# Mutating a minibinder against tRNA-guanine(15) transglycosylase

Our target was tRNA-guanine(15) transglycosylase from Sulfuracidifex.

Target sequence: MREFLTPPERPSKFDLNYIKGIAEYQFGHVASNLLFQKNSFFIRRSINTQKIREVLTDSYELFLVLRAQTSLFSLTTVSARVLLDGLQRPRFRVVVMNSVKDYIKVGQNVFCKHIISADPGIRSGDEAIVVDEEDELIGVGRAKVSGLEMNQIRRGMAVSMKRGVIRDED

Starting binder: MRELTERERERFEALKARIAEYREYVEEAEAQGGPETEEQRRVRENLRDLQRRLERDFGDYLN

Here is the predicted structure of the unmutated complex.
Amino acid sequence: MREFLTPPERPSKFDLNYIKGIAEYQFGHVASNLLFQKNSFFIRRSINTQKIREVLTDSYELFLVLRAQTSLFSLTTVSARVLLDGLQRPRFRVVVMNSVKDYIKVGQNVFCKHIISADPGIRSGDEAIVVDEEDELIGVGRAKVSGLEMNQIRRGMAVSMKRGVIRDED
Amino acid sequence: MRELTERERERFEALKARIAEYREYVEEAEAQGGPETEEQRRVRENLRDLQRRLERDFGDYLN
């Protein structure tokens, strides 16, 4: 069930400062600068609360989602590509075996036994960028265990997938 | 109490810096007086949200 959102609007100076600040907190200074290096975005707000919920590119592609419960971003494949292009390995990455990548691309979750390596700085609940052995984007999801645990544990779910490159949905 | 990792320290300092920036804005707006504008209200609400996050995520490191 989707809440009612405003039409796209240009963010004010303070709106931009706020969302950049969230990204800086969540992903770090370099990542935030990469995400917001263009000066041109749209936002959509919750009609009920007036809080920012979506950040859109100039072509109205969904770029980031601001989660109501946590006030932290969910990545899309669009924003994940920006981060992959600008950040060196292993930052934010969960690297999976090529043998499972097509499965994950269509939305199946990542299990620890399928992981080759993961950014040890990832924490449970963080956004994770899932890539294949060639560092090609497969999708984005939420880490269920830390990156350190992903590197060591061979049982259980590691990433709950949210979006795959074949189909990018909310 | 364990030491924060480098990334945790970065998040902690970033959050504190943003809170300080918003607090300065709110204090300046209050010193000028007058009815609160919609933008001022949104900044105050954002400040409150950030303060709650600081306490939730880093409360053990505050005194």
């Amino acid at each position: 069930m989707r809440e009612f959102l405003t039409p796209p609007e240009r963010p004010s100076k303070f709106d931009l400062n706020y969302i950049k600040g969230i990204a800086e907190y969540q992903f770090g200074h370099v990542a935030s600068n990469l995400l917001f290096q263009k000066n041109s975005f749209f936002i959509r707000r919750s009609i009920n609360t007036q809080k920012i919920r979506e950040v859109l590119t100039d072509s109205y592609e969904l770029f980031l989602v601001l989660r109501a419960q946590t006030s932290l971003f969910s990545l899309t494949t669009v924003s994940a590509r920006v981060l992959l292009d600008g950040l060196q390995r292993p930052r934010f990455r969960v690297v999976v075996m090529n043998s499972v990548k097509d499965y994950i691309k269509v939305g199946q979750n990542v299990f620890c036994k399928h992981i080759i390596s993961a950014d040890p700085g990832i924490r449970s609940g963080d956004e994770a960028i899932v890539v294949d052995e060639e560092d090609e984007l497969i999708g984005v999801g939420r880490a269920k265990v830390s990156g350190l645990e992903m590197n060591q544990i061979r049982r259980g779910m590691a990433v709950s997938m949210k979006r795959g490159v074949i189909r990018d949905e909310d | 109490m364990r030491e924060l990792t480098e990334r945790e320290r970065e998040r902690f300092e970033a959050l504190k810096a943003r809170i300080a920036e918003y607090r300065e804005y709110v204090e300046e707006a209050e010193a000028q007086g007058g009815p609160e504008t919609e933008e001022q209200r949104r900044v105050r609400e954002n400040l409150r949200d950030l303060q709650r996050r600081l306490e939730r995520d880093f409360g053990d490191y505050l005194n």

Nobody measured binding here; every structure and outcome was computed.

## 1. p.Glu21Gly

We began with p.Glu21Gly, at a first-helix glutamate that hydrogen-bonded to target Asn17. The predicted verdict was a setback. No reliable binding arrangement emerged, perhaps because glycine both removed that bond and loosened the helix.

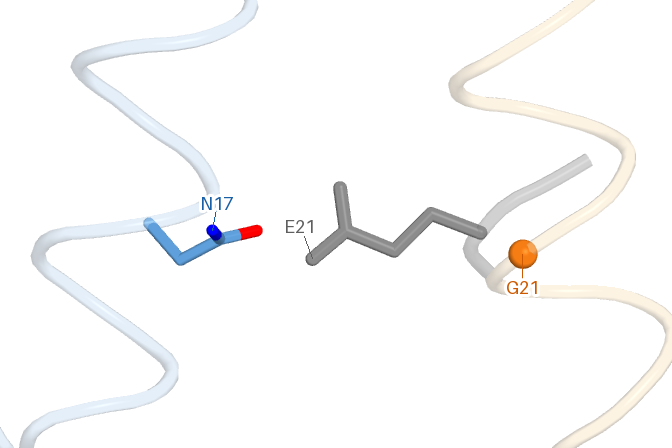
Here is p.Glu21Gly beside target Asn17, with old side chains gray, new ones orange and target residues blue. In every panel, a dashed line is a polar contact in that particular model; a bond that most other predictions lack is treated as absent in the text.

## 2. p.Arg11Met

Binder Arg11, also in helix one, lay against target Tyr25, hydrogen-bonded to its backbone and sat near target Arg123. Now, with p.Arg11Met, predicted binding got better. Methionine nestled against both residues, probably keeping the packing while relieving repulsion between positive charges. This became the parent sequence.

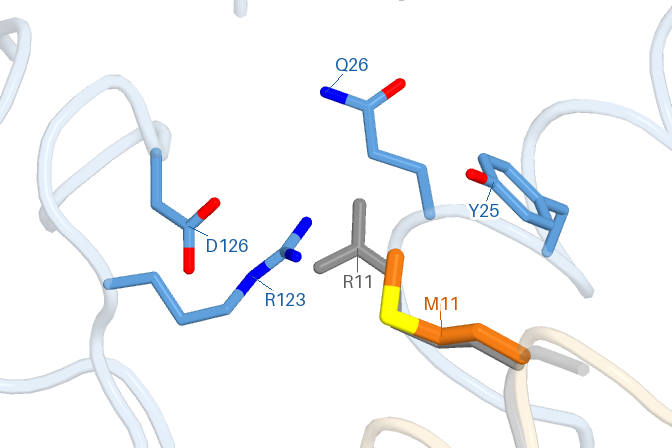
This is p.Arg11Met with target Tyr25 and Arg123.

## 3. p.Asn46Glu

In helix two, binder Asn46 rested on target Tyr18. If p.Asn46Glu were made, the model suggested, binding would be badly compromised. The binder could not be placed reliably; an acid near target Asp15 may have been unwelcome in this setting.

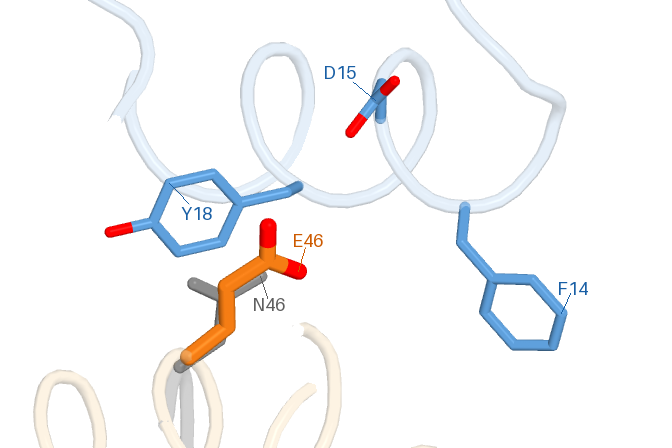
We see p.Asn46Glu among target Phe14, Asp15 and Tyr18.

## 4. p.Leu15Lys

Binder Leu15 leaned on target Tyr25. Compared with the parent sequence, p.Leu15Lys showed a large loss of predicted affinity. The binder relocated, its lysine just grazing target Ile115 and Ile116. Presumably a charge suited the original greasy contact poorly.

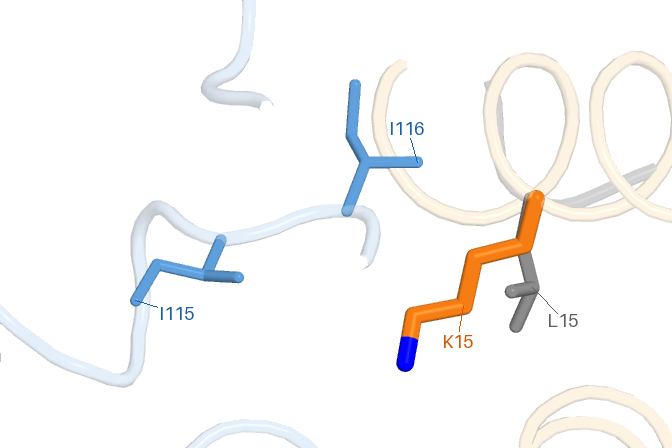
This overlay shows p.Leu15Lys with target Ile115 and Ile116.

## 5. p.Ala14Leu and p.Glu45Asn

Neither binder Ala14 nor Glu45 held a steady contact. In summary, p.Ala14Leu with p.Glu45Asn was a predicted improvement, and both were carried forward. Leu14 reached target Glu24 and Tyr25, while Asn45 made no lasting contact and binder Arg18 lost its salt bridge to Glu24. The added packing was a plausible cause, though neither mutation was tested alone.

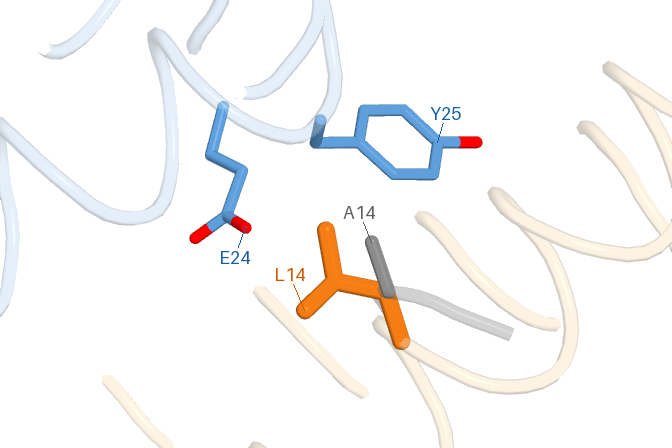
Here p.Ala14Leu appears with target Glu24 and Tyr25.

## 6. p.Met11Tyr, p.Arg42Tyr and p.Leu50Ile

Binder Met11 touched target Tyr25 and Arg123, binder Arg42 lay against the like-charged target Arg45, and binder Leu50 met target Tyr18. When it came to p.Met11Tyr, p.Arg42Tyr and p.Leu50Ile together, predicted binding got much worse. Without a dependable complex, we could not apportion blame.

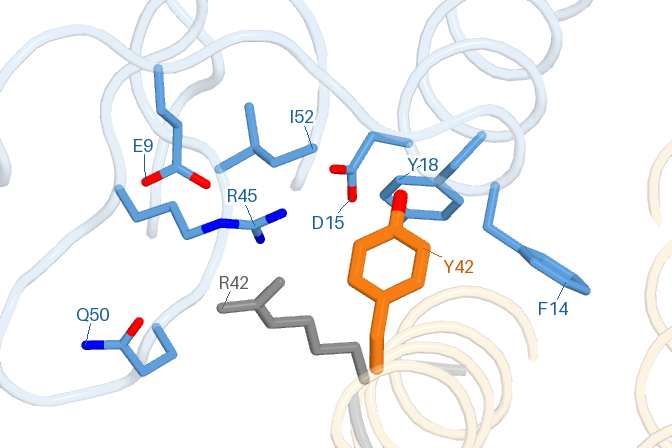
This overlay shows p.Arg42Tyr near target Asp15, Arg45 and Gln50.

## 7. p.Arg7Ala, p.Leu15Ile and p.Tyr25Phe

Binder Arg7 hydrogen-bonded to the backbone of target Tyr25 and sat near target Arg91. Binder Leu15 touched target Tyr25, and the binder's own Tyr25 touched target Phe14. Were p.Arg7Ala, p.Leu15Ile and p.Tyr25Phe made, binding would be expected to suffer severely. No trustworthy placement appeared; the missing hydrogen bond or altered packing could have contributed.

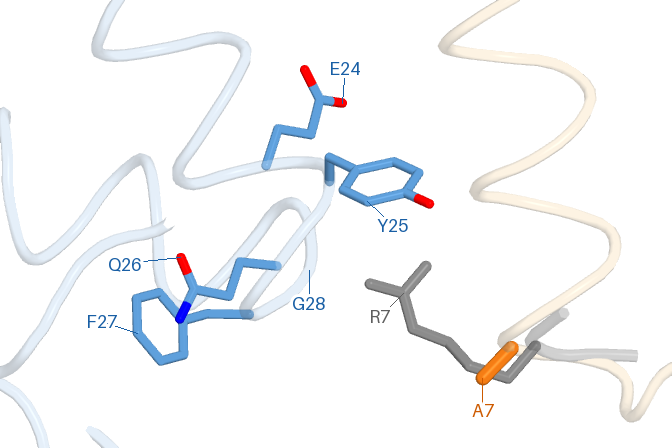
This overlay shows p.Arg7Ala beside target Glu24 and Tyr25.

## 8. p.Arg18Met

Binder Arg18 hydrogen-bonded to target Asn17, including its backbone. Against the parent sequence, p.Arg18Met showed a gain in predicted affinity, and it was kept. Methionine settled onto target Gly21. Glycine leaves a helix surface exposed, and a flexible nonpolar side chain probably covered it well.

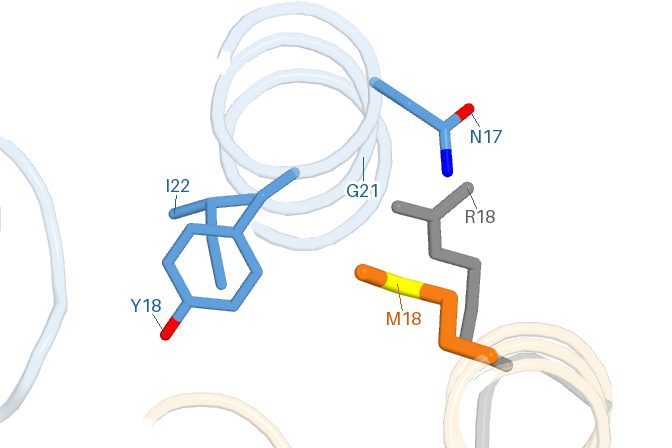
Here is p.Arg18Met with target Asn17, Tyr18 and Gly21.

## 9. p.Arg42His

Binder Arg42 still lay against target Arg45, and hydrogen-bonded to target Gln50. The computed summary for p.Arg42His was a neutral change, so it was not adopted. Histidine touched and hydrogen-bonded to Arg45. Relief from repulsion may have been offset by losing the Gln50 bond and binder Met11's contact with target Arg123.

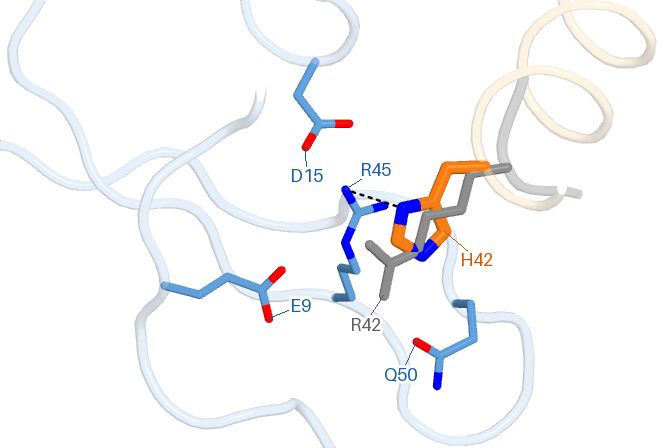
We see p.Arg42His with target Arg45 and Gln50.

## 10. p.Asn46Glu

This step applied p.Asn46Glu to the updated parent sequence, where Asn46 still rested on target Tyr18. Here, modelled binding got far worse. Glutamate kept that contact but sat near target Asp15, and binder Tyr22 traded its bond to target Asn17 for one to target Phe14's backbone. Repulsion between the acids was a possible cost in this background.

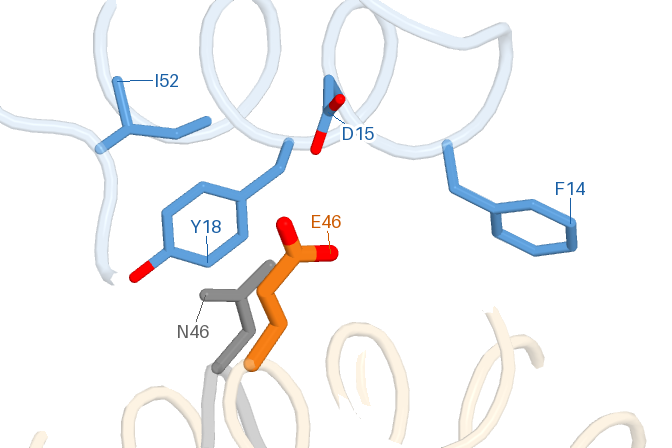
This view shows p.Asn46Glu with target Asp15 and Tyr18.

## 11. p.Phe58Tyr

Binder Phe58, in helix two, pressed against target Tyr25. If p.Phe58Tyr were made, binding would probably be compromised, according to the prediction. Tyrosine kept the packing and hydrogen-bonded to Tyr25, but binder Asp57 lost its own bond there. The hydroxyl apparently displaced an existing partner.

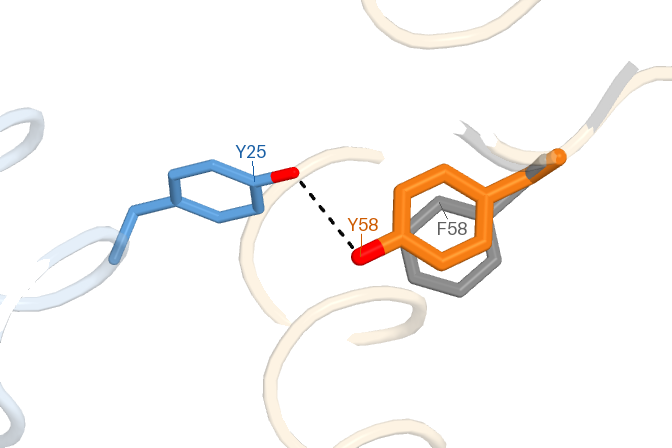
Here is p.Phe58Tyr beside target Tyr25.

## 12. p.Tyr22Ala, p.Arg42His and p.Asn46Glu

Binder Tyr22 hydrogen-bonded to target Asn17 and the backbone of target Tyr18. It also packed against Tyr18, as did binder Asn46, while binder Arg42 met target Arg45 and Gln50. Relative to the parent sequence, p.Tyr22Ala, p.Arg42His and p.Asn46Glu brought a steep loss of predicted affinity. No convincing complex formed. Removing the ring may have hurt, but Glu46 alone had already been costly.

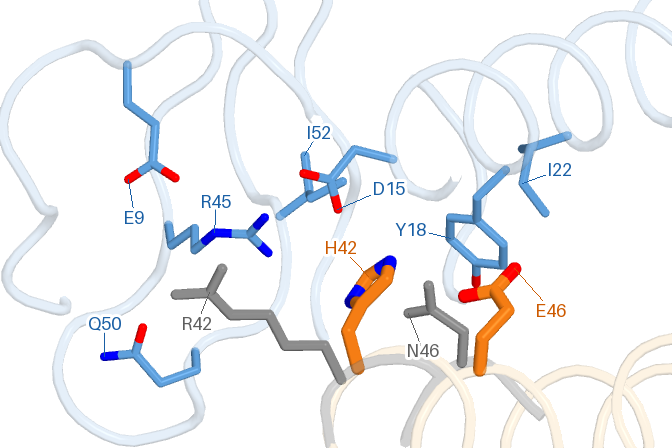
This overlay shows p.Arg42His and p.Asn46Glu near target Asp15, Tyr18 and Arg45.

## 13. p.Met11Phe and p.Asp49Pro

Binder Met11 touched target Tyr25 and Arg123; binder Asp49 formed a salt bridge with target Lys51 and a hydrogen bond with target Ser71. In short, p.Met11Phe with p.Asp49Pro was a major predicted setback. The binder shifted, with Phe11 on target Pro8 and Tyr60 and Pro49 making no steady contact. Proline may have disrupted helix two, although its effect was not isolated.

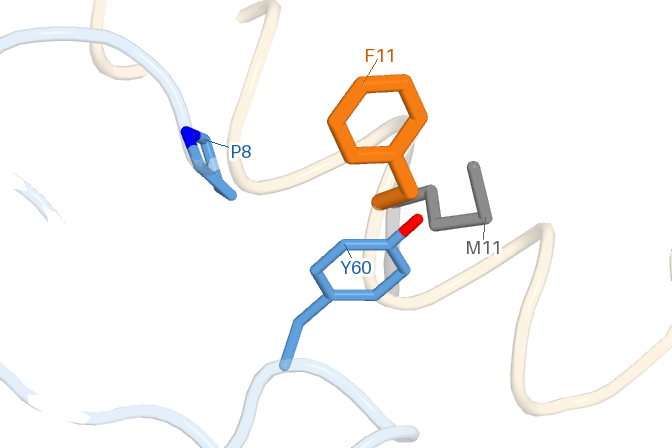
This overlay shows p.Met11Phe with target Pro8 and Tyr60.

## 14. p.Arg42His, p.Asn46Glu and p.Arg53Ile

Binder Arg42 met target Arg45 and Gln50, and binder Asn46 met target Tyr18. Binder Arg53 touched target Tyr25 and Leu72 and hydrogen-bonded to target Thr70's backbone. Now, with p.Arg42His, p.Asn46Glu and p.Arg53Ile, predicted binding got better, and all three entered the parent sequence.

Ile53 lay against target Tyr25 and Ser71, His42 bonded to Arg45, and Glu46 stayed on Tyr18, still near target Asp15. Binder Met18 and Tyr22 gained packing on target Tyr18 and Phe14, respectively. Nonpolar contact at 53 may have helped, but it was never introduced alone, and the contacts did not fully explain why Glu46 was now tolerated.

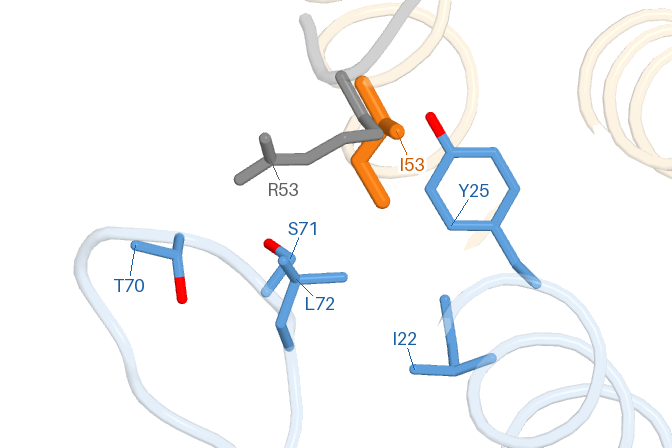
Here is p.Arg53Ile with target Tyr25, Thr70, Ser71 and Leu72.

## 15. p.Ile53Met

Binder Ile53 sat against target Tyr25 and Ser71. Were p.Ile53Met made, predicted binding would be essentially untouched, so isoleucine stayed. Methionine kept both contacts and added target Ile22, while binder Asp49 stopped packing against target Lys51. Either nonpolar shape seemed to fit.

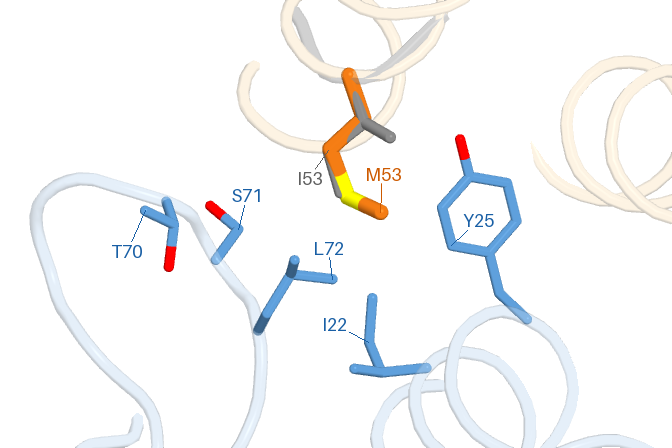
We see p.Ile53Met with target Ile22, Tyr25 and Ser71.

## 16. p.Met11Phe and p.Leu15Met

Binder Met11 and Leu15 both rested on target Tyr25. Compared with the parent sequence, p.Met11Phe with p.Leu15Met showed a loss of predicted affinity. Both kept that contact, and Phe11 reached target Gly28, but binder Arg7 and Leu14 let go of Tyr25, and binder Met18 of target Tyr18. The new shapes may have nudged helix one out of position.

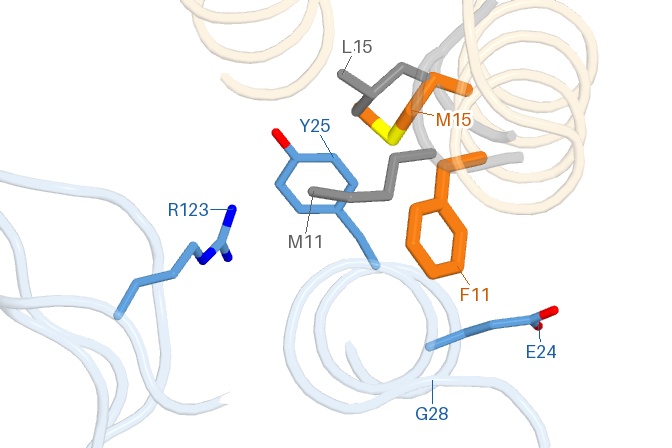
Here are p.Met11Phe and p.Leu15Met with target Tyr25 and Gly28.

## What the predictions favored

The best design came from step 14, and was predicted to bind far better than the start, with a confidently modelled interface.

Final binder: MRELTEREREMFELLKAMIAEYREYVEEAEAQGGPETEEQRHVRNELRDLQRILERDFGDYLN

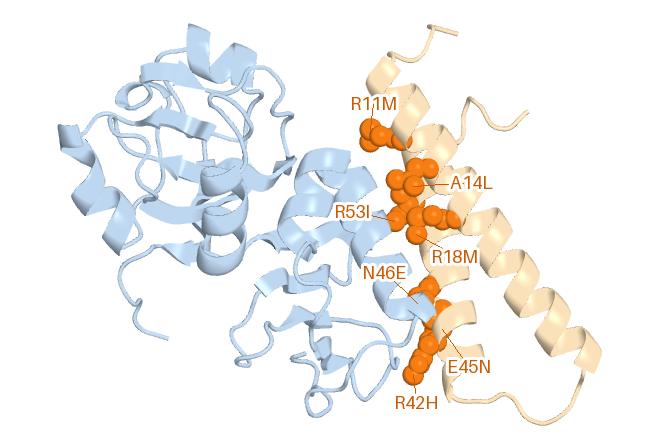
The whole final complex has the target pale blue, the binder pale orange and side chains that differ from the start as orange spheres.

So what did this target want? The predictions favored nonpolar side chains around target Tyr25: binder Met11, Leu14, Leu15, Phe58, and isoleucine or methionine at 53. Binder Met18 covered target Gly21, while the binder's Tyr22, Tyr25, Val43 and Leu50 covered target Phe14 and Tyr18.

Polar binder residues completed the interface, with Arg7 bonding to the backbone of target Glu24 and Tyr25, Tyr22 to target Asn17, His42 to target Arg45, Asp49 to target Lys51, and Asp57 to target Tyr25.

The predictions argued against glycine at binder position 21, lysine at 15 and a competing hydroxyl at 58. Aromatics at 11, alanine at 22 and proline at 49 also fared poorly, though only in combinations. Glutamate at 46 was disfavored alone, and accepted only alongside His42 and Ile53.